# A helical minibinder against a Pseudomonadota transporter

A phenylalanine at the very end of the target chain marked this site on a transporter from Pseudomonadota, with side chains from the binder's first and third helices gathered around it. All structures and outcomes here were computed rather than measured, so experiments might tell a different story.

Target sequence: MAGLQAFGQMLPVLTTTLGAAQTVYSAIDTIQDLTQSSRSEDLALSQLREQQSLQAQQLAQQSALKQQEIALSSAQAEEDRLSALRRAVASQRASFGASGVSSGNGGSSEAVLLGLFEESEDERTQREQSDALKLQALEQNQAQSKSLNLLQATQLAEKQSLNNLF

Starting binder: SDEKEEVIEPLVPVITPMILLIVKKKNGGELSEKEVEKALEMLDSLEEYLKERLSPEKFEKVMRIFNKLRRKLT

Predicted starting complex, target first:
Amino acid sequence: MAGLQAFGQMLPVLTTTLGAAQTVYSAIDTIQDLTQSSRSEDLALSQLREQQSLQAQQLAQQSALKQQEIALSSAQAEEDRLSALRRAVASQRASFGASGVSSGNGGSSEAVLLGLFEESEDERTQREQSDALKLQALEQNQAQSKSLNLLQATQLAEKQSLNNLF
Amino acid sequence: SDEKEEVIEPLVPVITPMILLIVKKKNGGELSEKEVEKALEMLDSLEEYLKERLSPEKFEKVMRIFNKLRRKLT
């Protein structure tokens, strides 16, 4: 059915802006108003909503733990980056001393040290970009789950209300 | 029943996006002219399809729902 594709981009925005549970209640209320059906909920719909609430809670908990894992891993990688940079700078300064090159203040020795800092900064930037992609994926998984739940509950409510009309 | 499956099951995926547009509007969102135009075109097309396939009594019931949808979308 081509109809849902035309509106598919709207589903994540609705569940993010309004909240998944509130959006489901609003969809059910709209369906009941359109079909003039009873506000009493069918057992199947109530069970689906309870199942969806549990699944959303579990996904949110898993996402929070993954975000903590990403943060801890990144903090350790940053410590490792800074430690490696300090060792590289110390090693390079020792090499300058052994060759008689002045360290730290200009010319080619400054350019070498600047290169080490730039390489270390590039490493940090690449990790931050990788972490941002990982966090975006977690957000997209939650948004997709909320969108699927909204679709399932809405369509079940539609089927129940339309069945009562015929 | 065969009629419920033949009529209701195809209706659900067409109506679902319209329900979601109405929910968006109810909660302060703006519906674009393209969204509304497409939804109304879908209702018009489905109306023509159902007119030939439903009894006049059932077609009237479905048209009451469609007319409410049109009012809520505009």

The binder's long first helix ran from target Phe166 past Leu162 and Glu158, then between a nonpolar patch around target Phe7 and the helix bearing Ala27 and Thr30. Binder helix 2 bordered the Phe7 patch, while helix 3 reached target Asp33, Leu34 and the chain's end.

## The middle of helix 1 and its flanks

The first mutant changed binder Pro17 to Val, Leu21 to Asn and Lys58 to Arg, and ranked far worse than the start. Pro17 and Leu21 had covered target Leu4, Phe7 and Met10, while Lys58 had rested against Phe166. No reliable complex emerged, perhaps because asparagine suited the oily patch poorly.

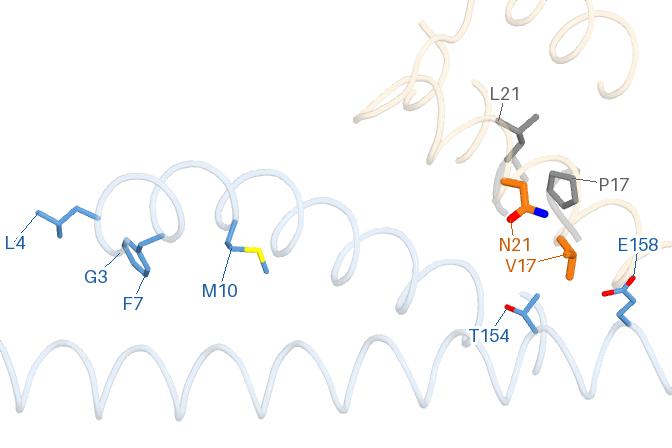
Pro17 to Val and Leu21 to Asn near target Leu4, Phe7 and Met10, with old side chains gray, new ones orange and target residues blue. Here and below, any dashes link polar atoms that lie close in one sampled model; the text goes by what most predictions agree on, which may be fewer bonds.

Changing Lys4 to Arg, Ile19 to Ala and Ile22 to Ser brought a large predicted loss. Lys4 had touched target Phe166, Ile19 had sat among Ala27, Thr30, Ile31 and Thr154, and Ile22 had met Thr30. The binder's placement became uncertain, plausibly because shortening both isoleucines removed nonpolar surface.

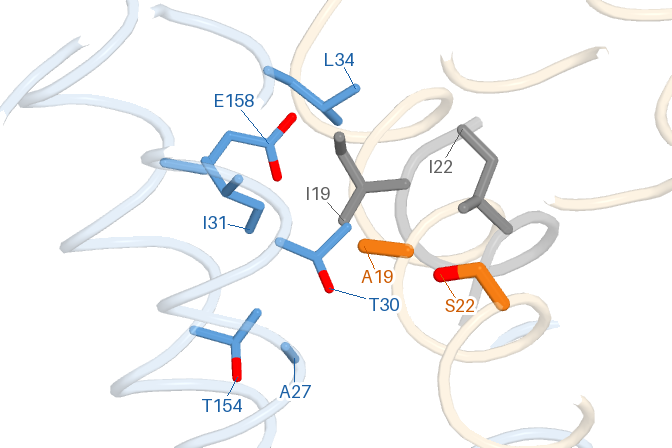
Ile19 to Ala and Ile22 to Ser beside target Ala27, Thr30 and Ile31.

For Glu9 to Val, Ala39 to Phe and Lys72 to Gln, the predicted effect was strongly negative. Lys72 had formed a salt bridge with target Asp33 and leaned on Leu34, and neutral glutamine did neither. The other two positions had made little or no contact, leaving the lost charge pair a reasonable suspect.

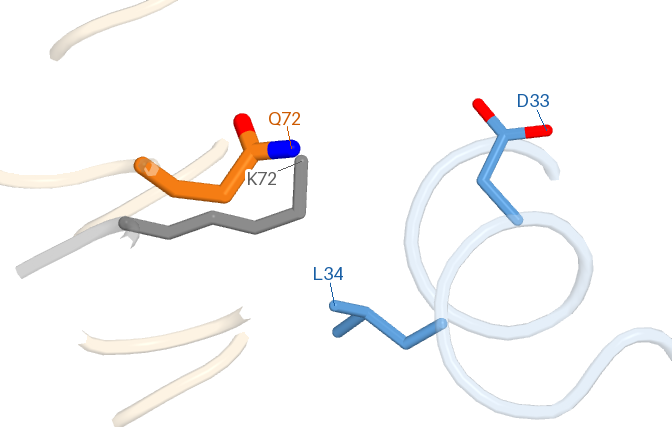
Lys72 to Gln beside target Asp33 and Leu34.

A mutant combining Val7 to Ile, Ile8 to Phe and Leu20 to Tyr was expected to be a much weaker binder. Position 7 left target Phe166, and position 8 gave up Leu162 and Asn163. Tyr20 kept target Leu11 and Leu150 and added Leu14 and Thr154, but wider reach did not rescue the combination.

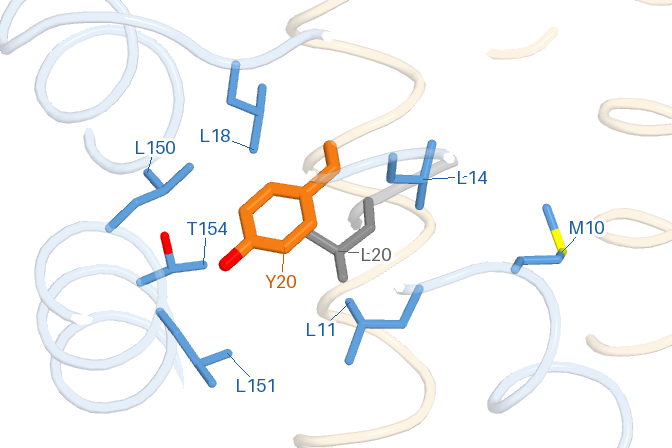
Leu20 to Tyr among target Leu11, Leu14, Leu150 and Thr154.

Pro17 to Glu with Leu20 to Val was predicted to diminish binding sharply. Position 17 moved from target Leu4 and Phe7 to Ala6, and position 20 from Leu11 and Leu150 to Phe7, Met10 and Leu14. An added charge and a shorter side chain may have reseated the helix on this nonpolar surface.

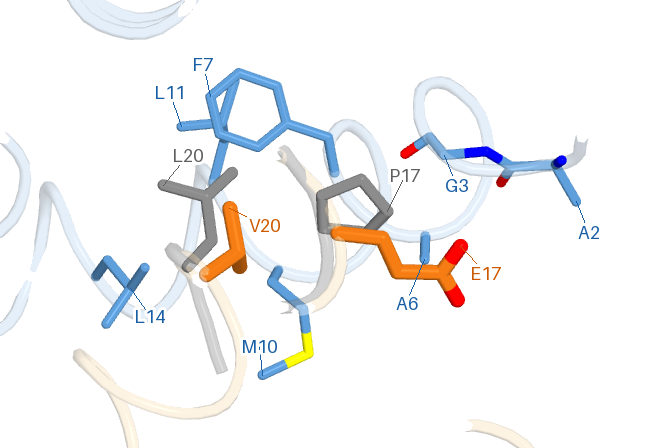
Pro17 to Glu and Leu20 to Val near target Ala6, Phe7, Met10 and Leu14.

## The target's C-terminal stretch and the Leu34 edge

Leu11 to Ile with Glu37 to Ser ranked better than the start and became the working design. Ile11 met target Leu162 as leucine had, while position 37 in helix 2 had no lasting contact in either form. Binder Pro17 gained target Gly3 and binder Glu35 gained Phe7, but the contacts offered no clear explanation.

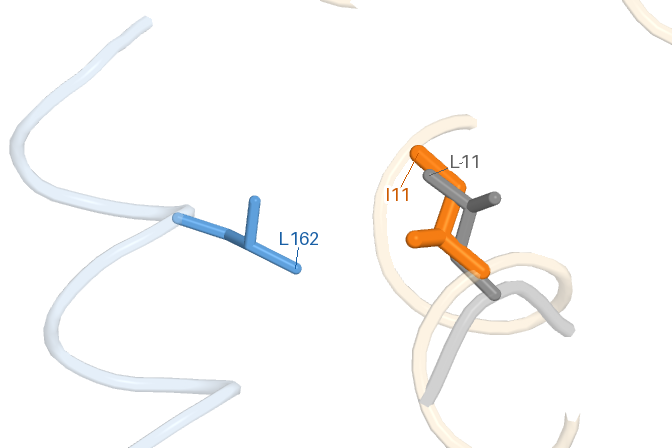
Leu11 to Ile beside target Leu162.

On that background, Ile11 to Val, Val14 to Gln and Leu69 to Arg gave a large predicted loss. Ile11 had touched target Leu162 and Leu69 had lain against Leu34, whereas Val14 had no regular partner. The mutant could not be placed reliably, possibly because arginine put a charge into a leucine pairing.

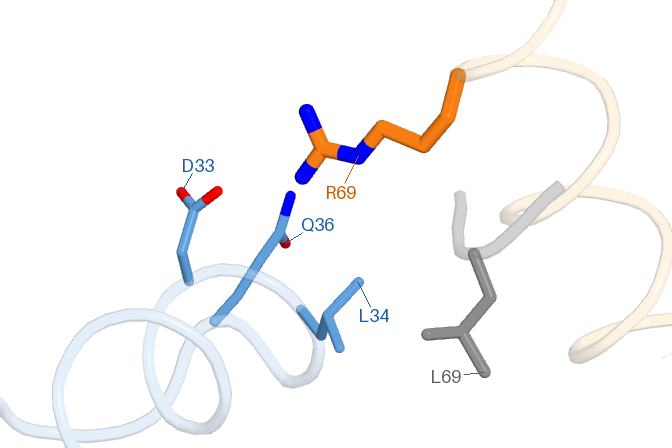
Leu69 to Arg, overlaid on the earlier pose, near target Asp33, Leu34 and Gln36.

The pairing of Ile8 to Arg and Lys68 to Phe ranked far below the working design. Ile8 had nestled among target Lys159, Leu162, Asn163 and Phe166. Arginine kept Phe166 and hydrogen-bonded to Asn163 but lost the rest, perhaps a poor trade for nonpolar burial. Phe68 retained target Leu34 and set its ring against charged Asp33.

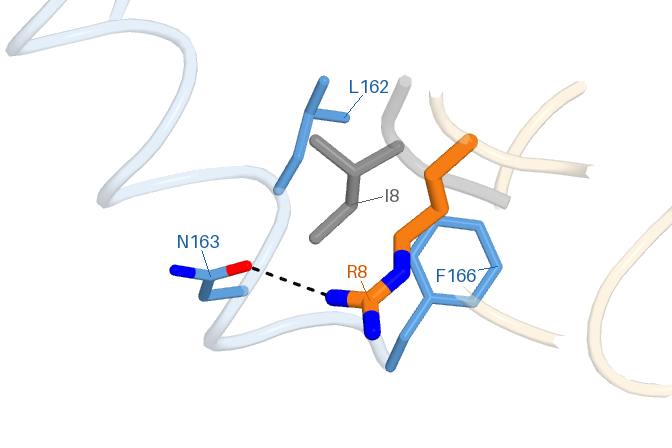
Ile8 to Arg near target Leu162, Asn163 and Phe166, with the old binder overlaid on the new pose.

Together, Ile8 to Met, Val23 to Ile and Lys68 to Tyr had a strongly negative predicted effect. Met8 lost target Lys159 and Phe166, Ile23 stayed on Ser26 and Ala27, and Tyr68 touched Asp33 as well as Leu34. The salt bridge from binder Lys26 to target Asp29 also disappeared, so both ends of helix 1 may have suffered.

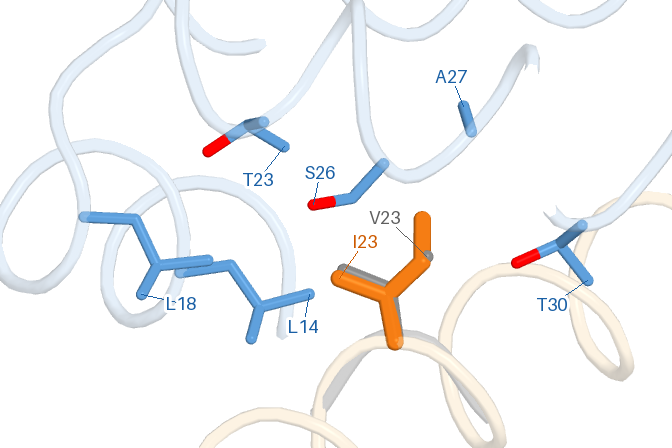
Val23 to Ile beside target Thr23, Ser26 and Ala27.

## Along helix 1, from Phe166 to Leu18

Ile19 to Phe, Lys24 to Arg and Lys61 to Arg were predicted to diminish binding greatly. Phe19 kept target Ile31 but exchanged Ala27 and Thr30 for Leu34 and Glu158, suggesting that the ring did not fit where isoleucine had. Arg24 lost target Met10, and Arg61 lost Phe166 while keeping its hydrogen bond to the Leu165 backbone.

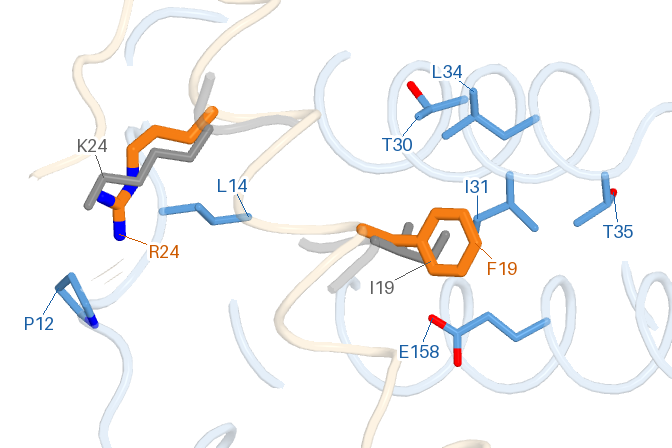
Ile19 to Phe and Lys24 to Arg near target Leu14, Ile31, Leu34 and Glu158.

With Ile8 to Met, Lys58 to Arg and Leu69 to Lys, a much weaker binder was expected. Ile8 and Lys58 had both bordered target Phe166, and Leu69 had met Leu34. No dependable arrangement was found, as in the earlier mutant with a charge at position 69, though neither isolated that change.

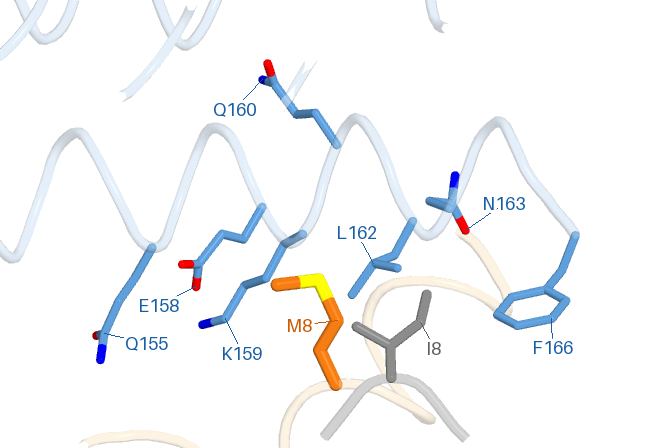
Ile8 to Met, overlaid on the earlier pose, among target Lys159, Leu162, Asn163 and Phe166.

A large predicted loss followed Val12 to His, Lys38 to Gly and Met42 to Tyr. His12 added target Glu158 to Gln155 and Lys159, and position 42 shifted from Gly3 to Leu4 and Phe7. Lys38 had lain across target Ala6 and Phe7, whereas glycine only grazed Phe7 and may also have loosened helix 2.

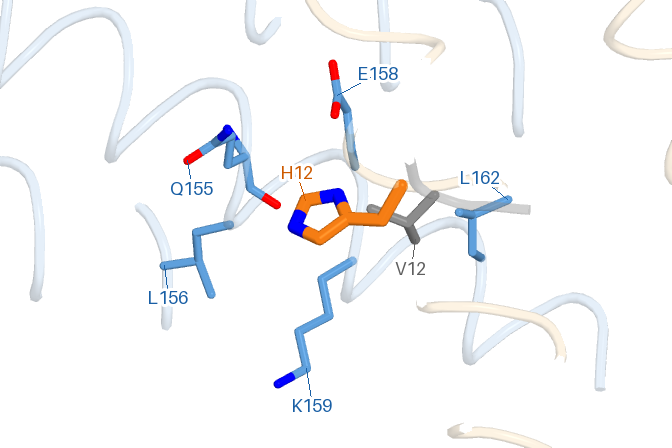
Val12 to His beside target Gln155, Glu158 and Lys159.

The mutant carrying Val14 to Lys, Leu21 to Glu and Asn27 to Ser ranked far worse. Leu21 had covered target Phe7 and Met10, and Asn27 had touched Leu18. As in the mutant with asparagine at position 21, no convincing complex formed, consistent with a need for a nonpolar residue there.

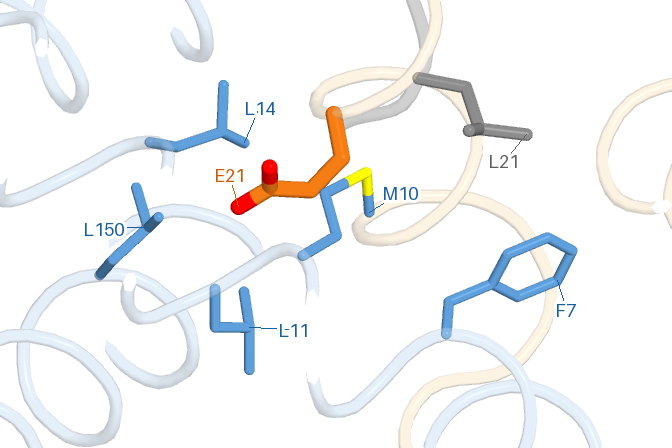
Leu21 to Glu, overlaid on the earlier pose, near target Phe7, Met10 and Leu14.

Ile15 to Leu, Asn27 to Ala and Lys58 to Asn were predicted to boost binding, and all three joined the working design. They kept their respective target partners, Glu158, Leu18 and Phe166, while binder Ile11 gained Phe166 and binder Leu20 gained Leu4. Leucine and alanine favor helices more than the residues they replaced, which may have helped, but no single change could be credited.

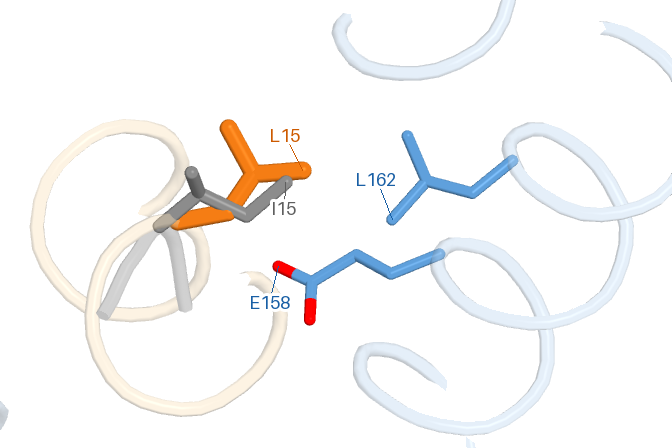
Ile15 to Leu beside target Glu158 and Leu162.

Against this new working design, Val12 to Glu, Val23 to Ser and Lys61 to Arg produced a large predicted loss. Val12 had touched target Gln155, whereas glutamate sat near Glu158 and probably repelled it. Ser23 added a hydrogen bond to the backbone of target Ala27, while Arg61 gave up its bond to Leu165 for contact with Phe166.

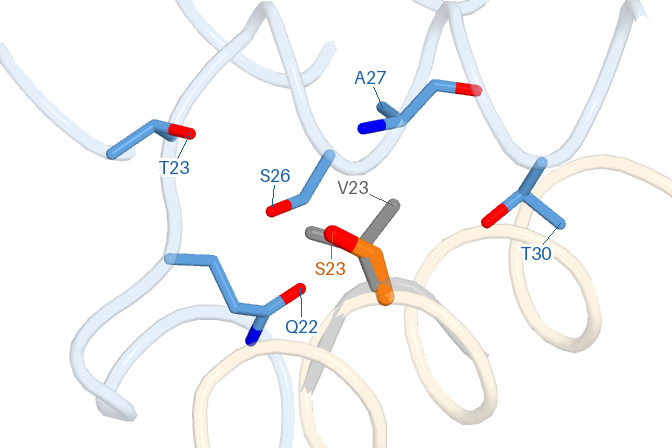
Val23 to Ser near target Ser26 and Ala27, with the old binder overlaid on the new pose.

Lys4 to Glu, Leu15 to Ala and Lys38 to His ranked worse, though by less than the other losses. Position 4 lost target Phe166 and a hydrogen bond to the Asn163 backbone. Ala15 scarcely reached target Glu158, and His38 left Ala6 and Phe7 to brush Gly3. Thinner contact at any of these sites could have contributed.

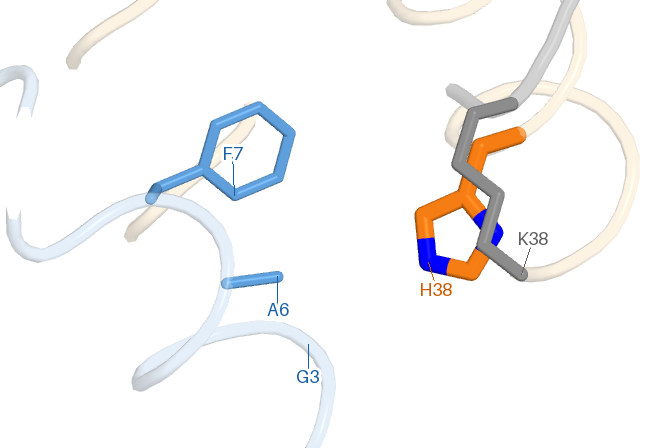
Lys38 to His near target Gly3, Ala6 and Phe7.

## The whole interface

The best design carried Leu11 to Ile, Ile15 to Leu, Asn27 to Ala, Glu37 to Ser and Lys58 to Asn. It ranked far better than the start, with a confidently predicted interface.

Final binder: SDEKEEVIEPIVPVLTPMILLIVKKKAGGELSEKEVSKALEMLDSLEEYLKERLSPENFEKVMRIFNKLRRKLT

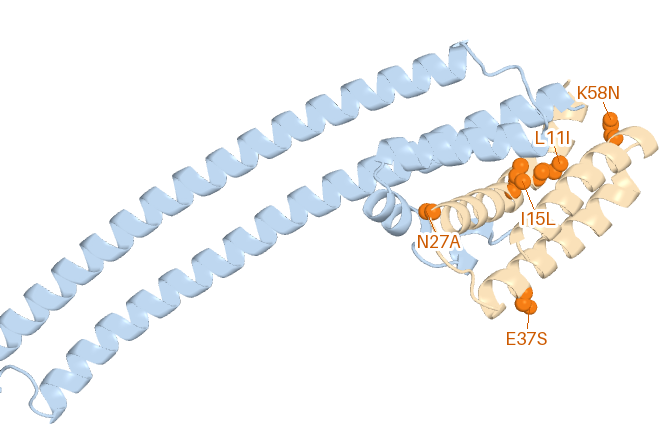
The final complex, with the target pale blue, the binder pale orange and side chains that differ from the start as orange spheres.

The predictions favored a largely aliphatic face on binder helix 1: Val7, Ile8 and Ile11 around target Leu162 and Phe166, Pro17, Leu20 and Leu21 on the Phe7 patch, and Ile19, Ile22 and Val23 along target Ser26 through Ile31. Polar links completed the interface, with binder Thr16 hydrogen-bonded to target Gln155 and Glu158, and binder Lys26 and Lys72 paired with Asp29 and Asp33. Thr16 and Lys26 were never varied.

Because every mutant combined changes, lessons about single positions remained inferences. The predictions disfavored mutants with charged or polar residues at binder positions 8, 17, 21 or 69, aromatic rings at 19, 20 or 68, shortened side chains at 19 or 20, or an acid facing target Glu158. They favored subtle changes that left the nonpolar face and its flanking salt bridges in place.